The target is a DUF1311 domain-containing protein from Xanthobacter autotrophicus.

Target sequence: MKARYQFLPALLLAAGSVVSGFMATALPAWAGSGADAIIAACLARTEDDKGDRRSCIGIVADACLGSGDMSTSAQVGCYDGELKAWDVRLNTYYKKVLADLPAKSARQLRESERSWIETRKTTCAFYDVFYEGGTMARPMAADCYNRMTAERVLFLKSFADGVGDR

Starting minibinder: SKMREIKKLFMKFIAVLVLSSDKLDELADNGKLTPEEIEEKFEAMKKIFRKFAKTAQSFLNNGYSDEDLEELKKLIEELKEVMKELKKAS

Every structure and effect described here is computed by a predictive model, not measured.

Q: The starting design is our first template. Is it predicted to be a worse binder after the substitution D to E at position 22?

A: No, it is predicted to bind far better. The starting design has no reliable placement on the target, whereas here E22, in the binder's first helix, hydrogen-bonds to the backbone of target G34. The charge is unchanged, so glutamate's extra reach may be what matters. This variant becomes the template.

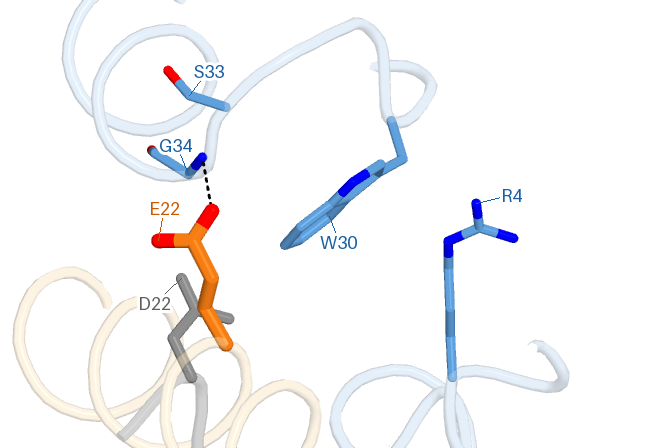
D to E at position 22, with the old side chain gray, the new one orange, and target R4, W30, S33 and G34 blue. Dashes in these pictures mark polar contacts in a single prediction; only those that persist from model to model count as bonds in the text.

Q: A colleague expects D to F at position 25 to weaken binding. Does the prediction agree?

A: Yes, predicted binding is far weaker. Binder D25 hydrogen-bonds to the backbone of target Q6 and F7 and rests against F7. A phenyl ring cannot make those bonds, which may be why the variant finds no dependable position.

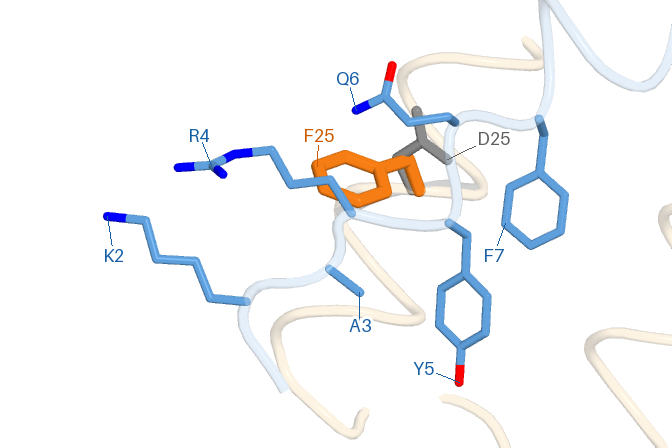
D to F at position 25, laid onto the template's pose, beside target Y5, Q6 and F7.

Q: Is A to M at position 53 an improvement over the template?

A: No, it is a predicted step backward. Both side chains touch target V19 from the second helix, and binder R50 loses its hydrogen bond to the backbone of target A14. Methionine may be too bulky for this spot.

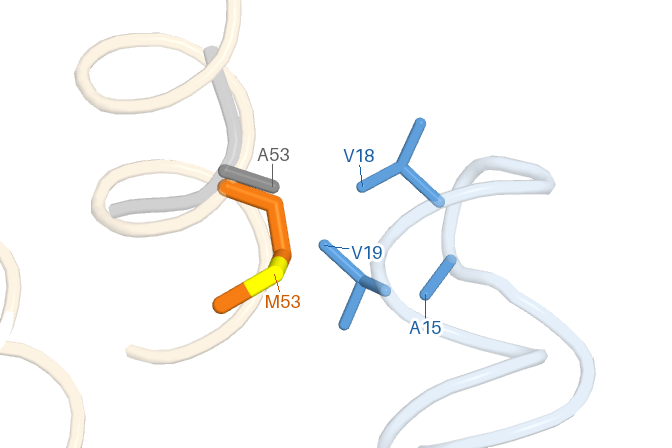
A to M at position 53, near target A15, V18 and V19.

Q: Does E to D at position 77 make a worse binder than the template?

A: No, modelled binding is about the same. Neither side chain keeps in contact with the target from this third-helix position. Binder K80 gains a salt bridge with target D62, while binder R50 again loses its bond to target A14, with no net effect. The template keeps E77.

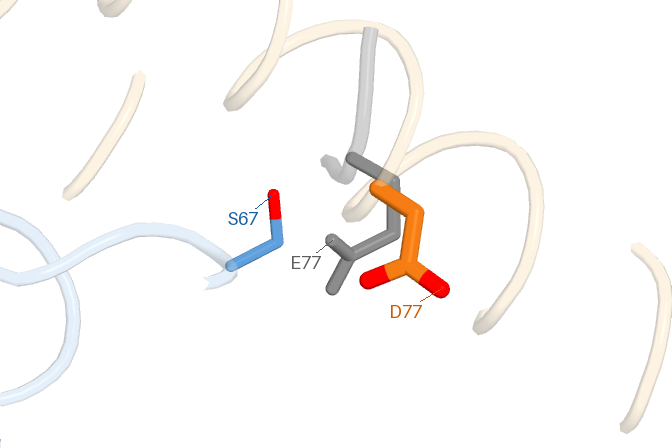
E to D at position 77, with target S67.

Q: Is it true that F to T at position 49 binds more poorly?

A: No, it is predicted to bind more strongly. In the second helix, F49 lies against target L11, L12, A15 and M23, while T49 touches target A14 and A15. Binder F10 now reaches target V18, and binder I14 reaches target V19 and F22, although binder L17 lets go of target L8 and binder D25 of target F7. A smaller residue opposite the alanines may let the helices settle together. This is the new template.

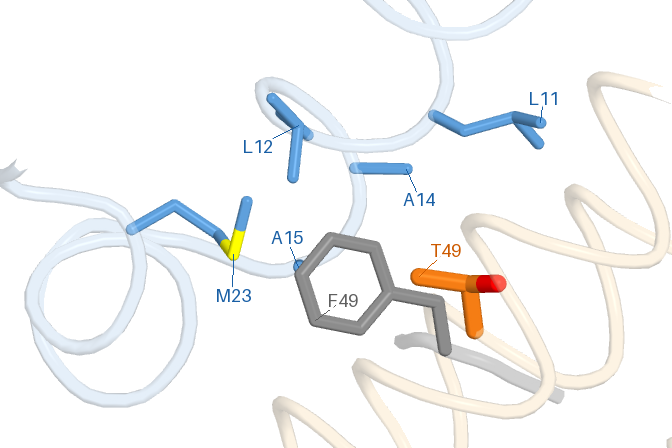
F to T at position 49, among target L11, L12, A14, A15 and M23.

Q: Does L to I at position 60 improve on the template?

A: No, it is computed to be on par. In the second helix, L60 leans on target V18, which I60 only grazes, so this contact seems to matter little. L60 stays.

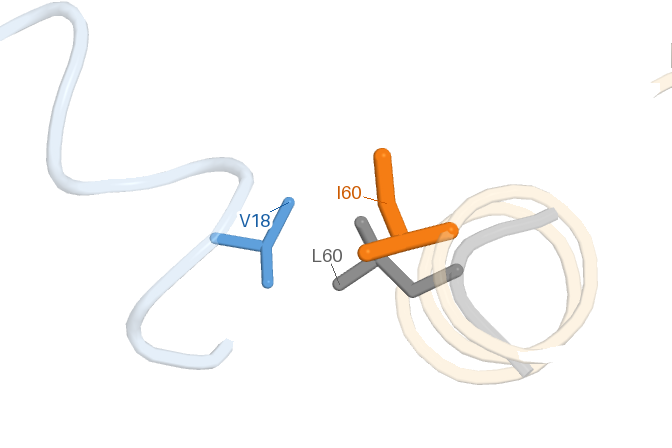
L to I at position 60, beside target V18.

Q: Is the binder worse after M to Y at position 11?

A: Yes, it is predicted to bind far worse. From the first helix, M11 nestles against target A41, C42 and I59. Tyrosine keeps these and adds target F22 and R45, but binder I14 loses its contact with F22. The rigid ring may crowd a site that suits a flexible chain: touching more residues need not mean fitting better.

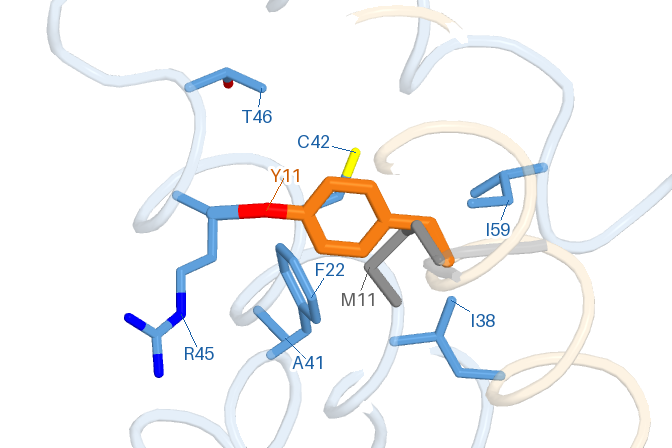
M to Y at position 11, among target F22, A41, C42, R45 and I59.

Q: Suppose a colleague says that F to E at position 10 weakens binding. Would you agree?

A: No, predicted binding is stronger. In the first helix, F10 touches target V18 and F22. Glutamate keeps the V18 contact and forms a salt bridge with target R45, a charge pairing that plausibly drives the gain. Binder K12 also meets target I59, while binder K7 and F52 lose target F22 and V19, respectively. E10 joins the template.

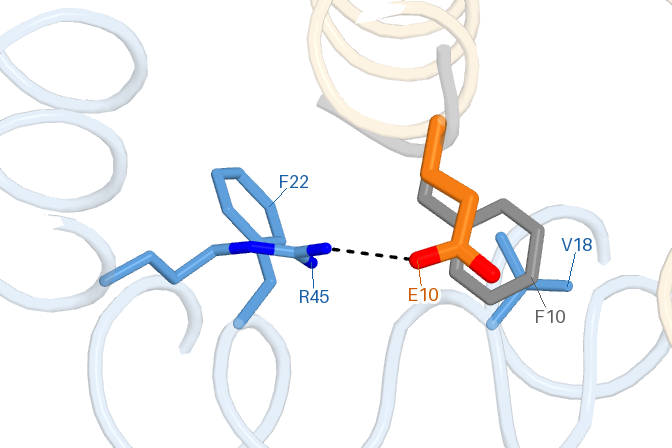
F to E at position 10, with target V18, F22 and R45.

Q: Is T to R at position 49 an improvement?

A: No, it is a large step backward in predicted binding. Binder T49 sits against target A14 and A15, whereas the arginine variant cannot be placed with confidence. A long, charged side chain probably finds neither room nor a partner on this nonpolar stretch.

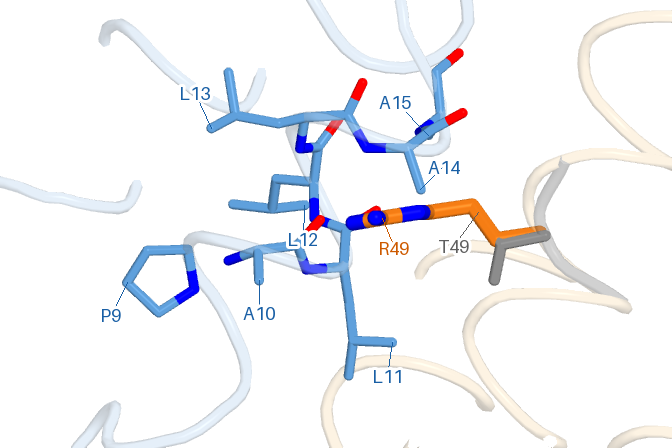
T to R at position 49, laid onto the template's pose, along target P9 through A15.

Q: Does M to L at position 11 leave us with a worse binder?

A: Yes, modelled binding is worse. In the current template, M11 touches target I38, A41, C42 and I59, and leucine retains only C42 and I59. Binder Q57 gains a hydrogen bond to target S17, but binder R4 loses its salt bridge with target D52, and binder K12 leaves target I59. The shorter, branched side chain seems to fill the site less well.

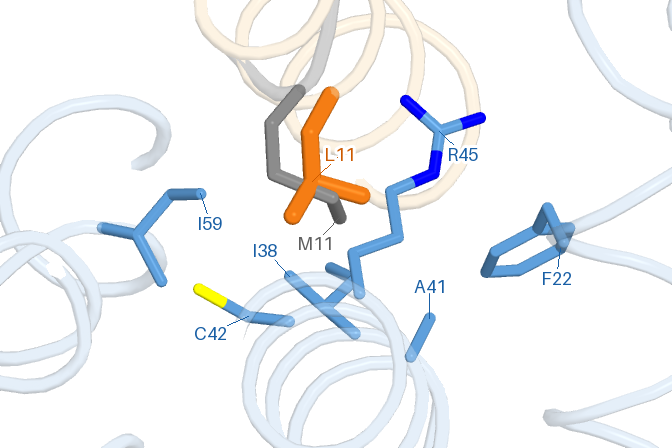
M to L at position 11, among target I38, A41, C42 and I59.

Q: My colleague thinks E to R at position 22 binds more poorly than the template. Is that so?

A: Yes, the prediction sides with your colleague. Arginine trades the hydrogen bond to target G34 for bonds to the backbone of target W30 and G32, and lies against W30. Binder V18 shifts from target G34 to W30, and binder D25 and A28 gain contacts. However, binder M11 loses target I38, and binder S21 loses its backbone bond to target L8. The new attachment may pull the first helix out of a better fit.

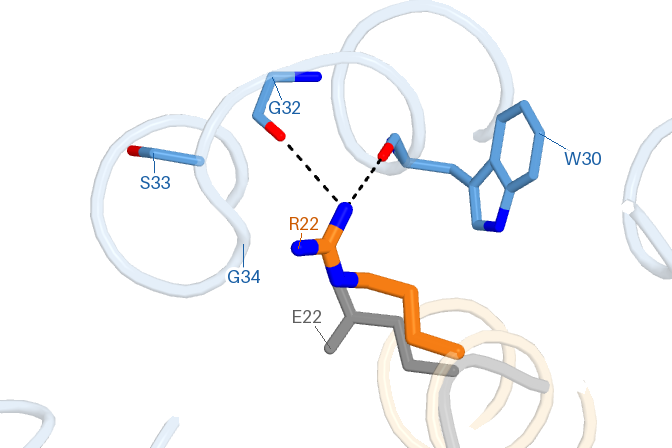
E to R at position 22, near target W30, G32, S33 and G34.

Q: Is M to I at position 45 a step up from the template?

A: No, the two are predicted to be on par. Either side chain meets target L11 from the second helix, suggesting that this hydrophobic contact tolerates a change of shape. M45 stays.

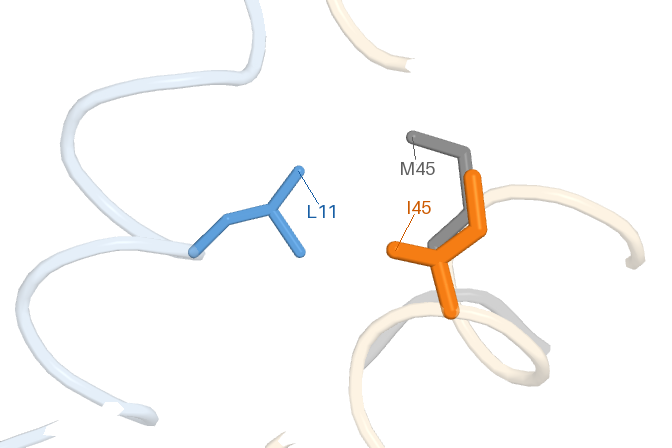
M to I at position 45, beside target L11.

Q: Is binding worse after K to Q at position 87?

A: No, it is computed to be about the same. Both residues hydrogen-bond from the third helix to the backbone of target C64, so the charge appears dispensable. Binder K12 loses target I59 at no evident cost. The template keeps K87.

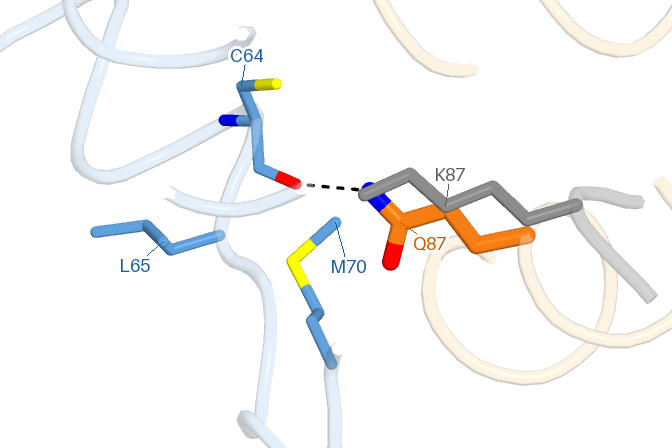
K to Q at position 87, near target C64, L65 and M70.

Q: Should we believe a colleague who expects F to L at position 42 to weaken binding?

A: No, predicted binding is comparable. In the second helix, F42 covers target F7, A10 and L11. Leucine gives up A10, and binder K46 loses target L11, but the remaining hydrophobic contact apparently suffices. F42 stays.

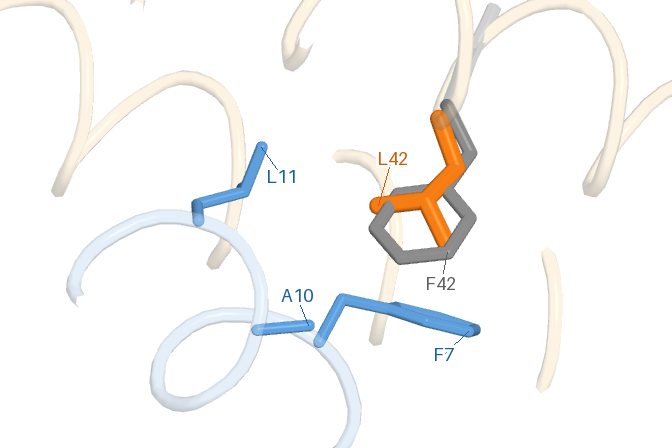
F to L at position 42, with target F7, A10 and L11.

Q: Is M to G at position 11 an improvement over the template?

A: No, it is a predicted step backward. Methionine's contacts with target I38, A41, C42 and I59 dwindle to a faint brush with target R45 and I59. Binder R4, K12 and K80 also lose target D52, I59 and G66, respectively. Glycine probably leaves the site empty and may loosen the helix.

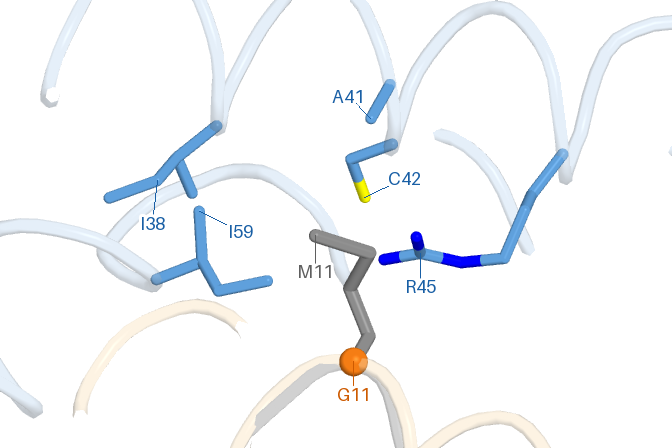
M to G at position 11, among target I38, A41, C42, R45 and I59.

The best design of the series carries D to E at position 22, F to T at position 49 and F to E at position 10. Its interface is modelled with confidence, and it is predicted to bind far better than the starting design.

Final sequence: SKMREIKKLEMKFIAVLVLSSEKLDELADNGKLTPEEIEEKFEAMKKITRKFAKTAQSFLNNGYSDEDLEELKKLIEELKEVMKELKKAS

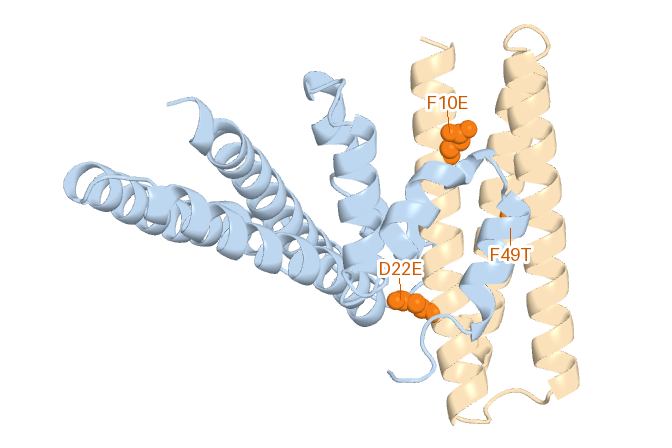
The whole final complex, with the target pale blue, the binder pale orange, and the side chains that differ from the start as orange spheres.

The predictions favor a binder whose first two helices cover the target's nonpolar surfaces, supported by well-placed polar contacts. On the first helix, they favor glutamate at position 10 to pair with target R45, and flexible methionine at 11 against target I38, A41, C42 and I59. Glutamate at 22 bonds to the target backbone at G34, and aspartate at 25 does so around Q6. Between these positions, binder I14, V18 and L19 add hydrophobic contacts, though no variant tests them.

On the second helix, the predictions favor small residues facing target A14 and A15: threonine at 49 and alanine at 53. Binder positions 42, 45 and 60 each accept a similar hydrophobic residue, and on the third helix, 77 accepts aspartate and 87 glutamine. The choices to avoid are bulky side chains at 49 or 53, phenylalanine at 10 or 25, aspartate or arginine at 22, and tyrosine, leucine or glycine at 11.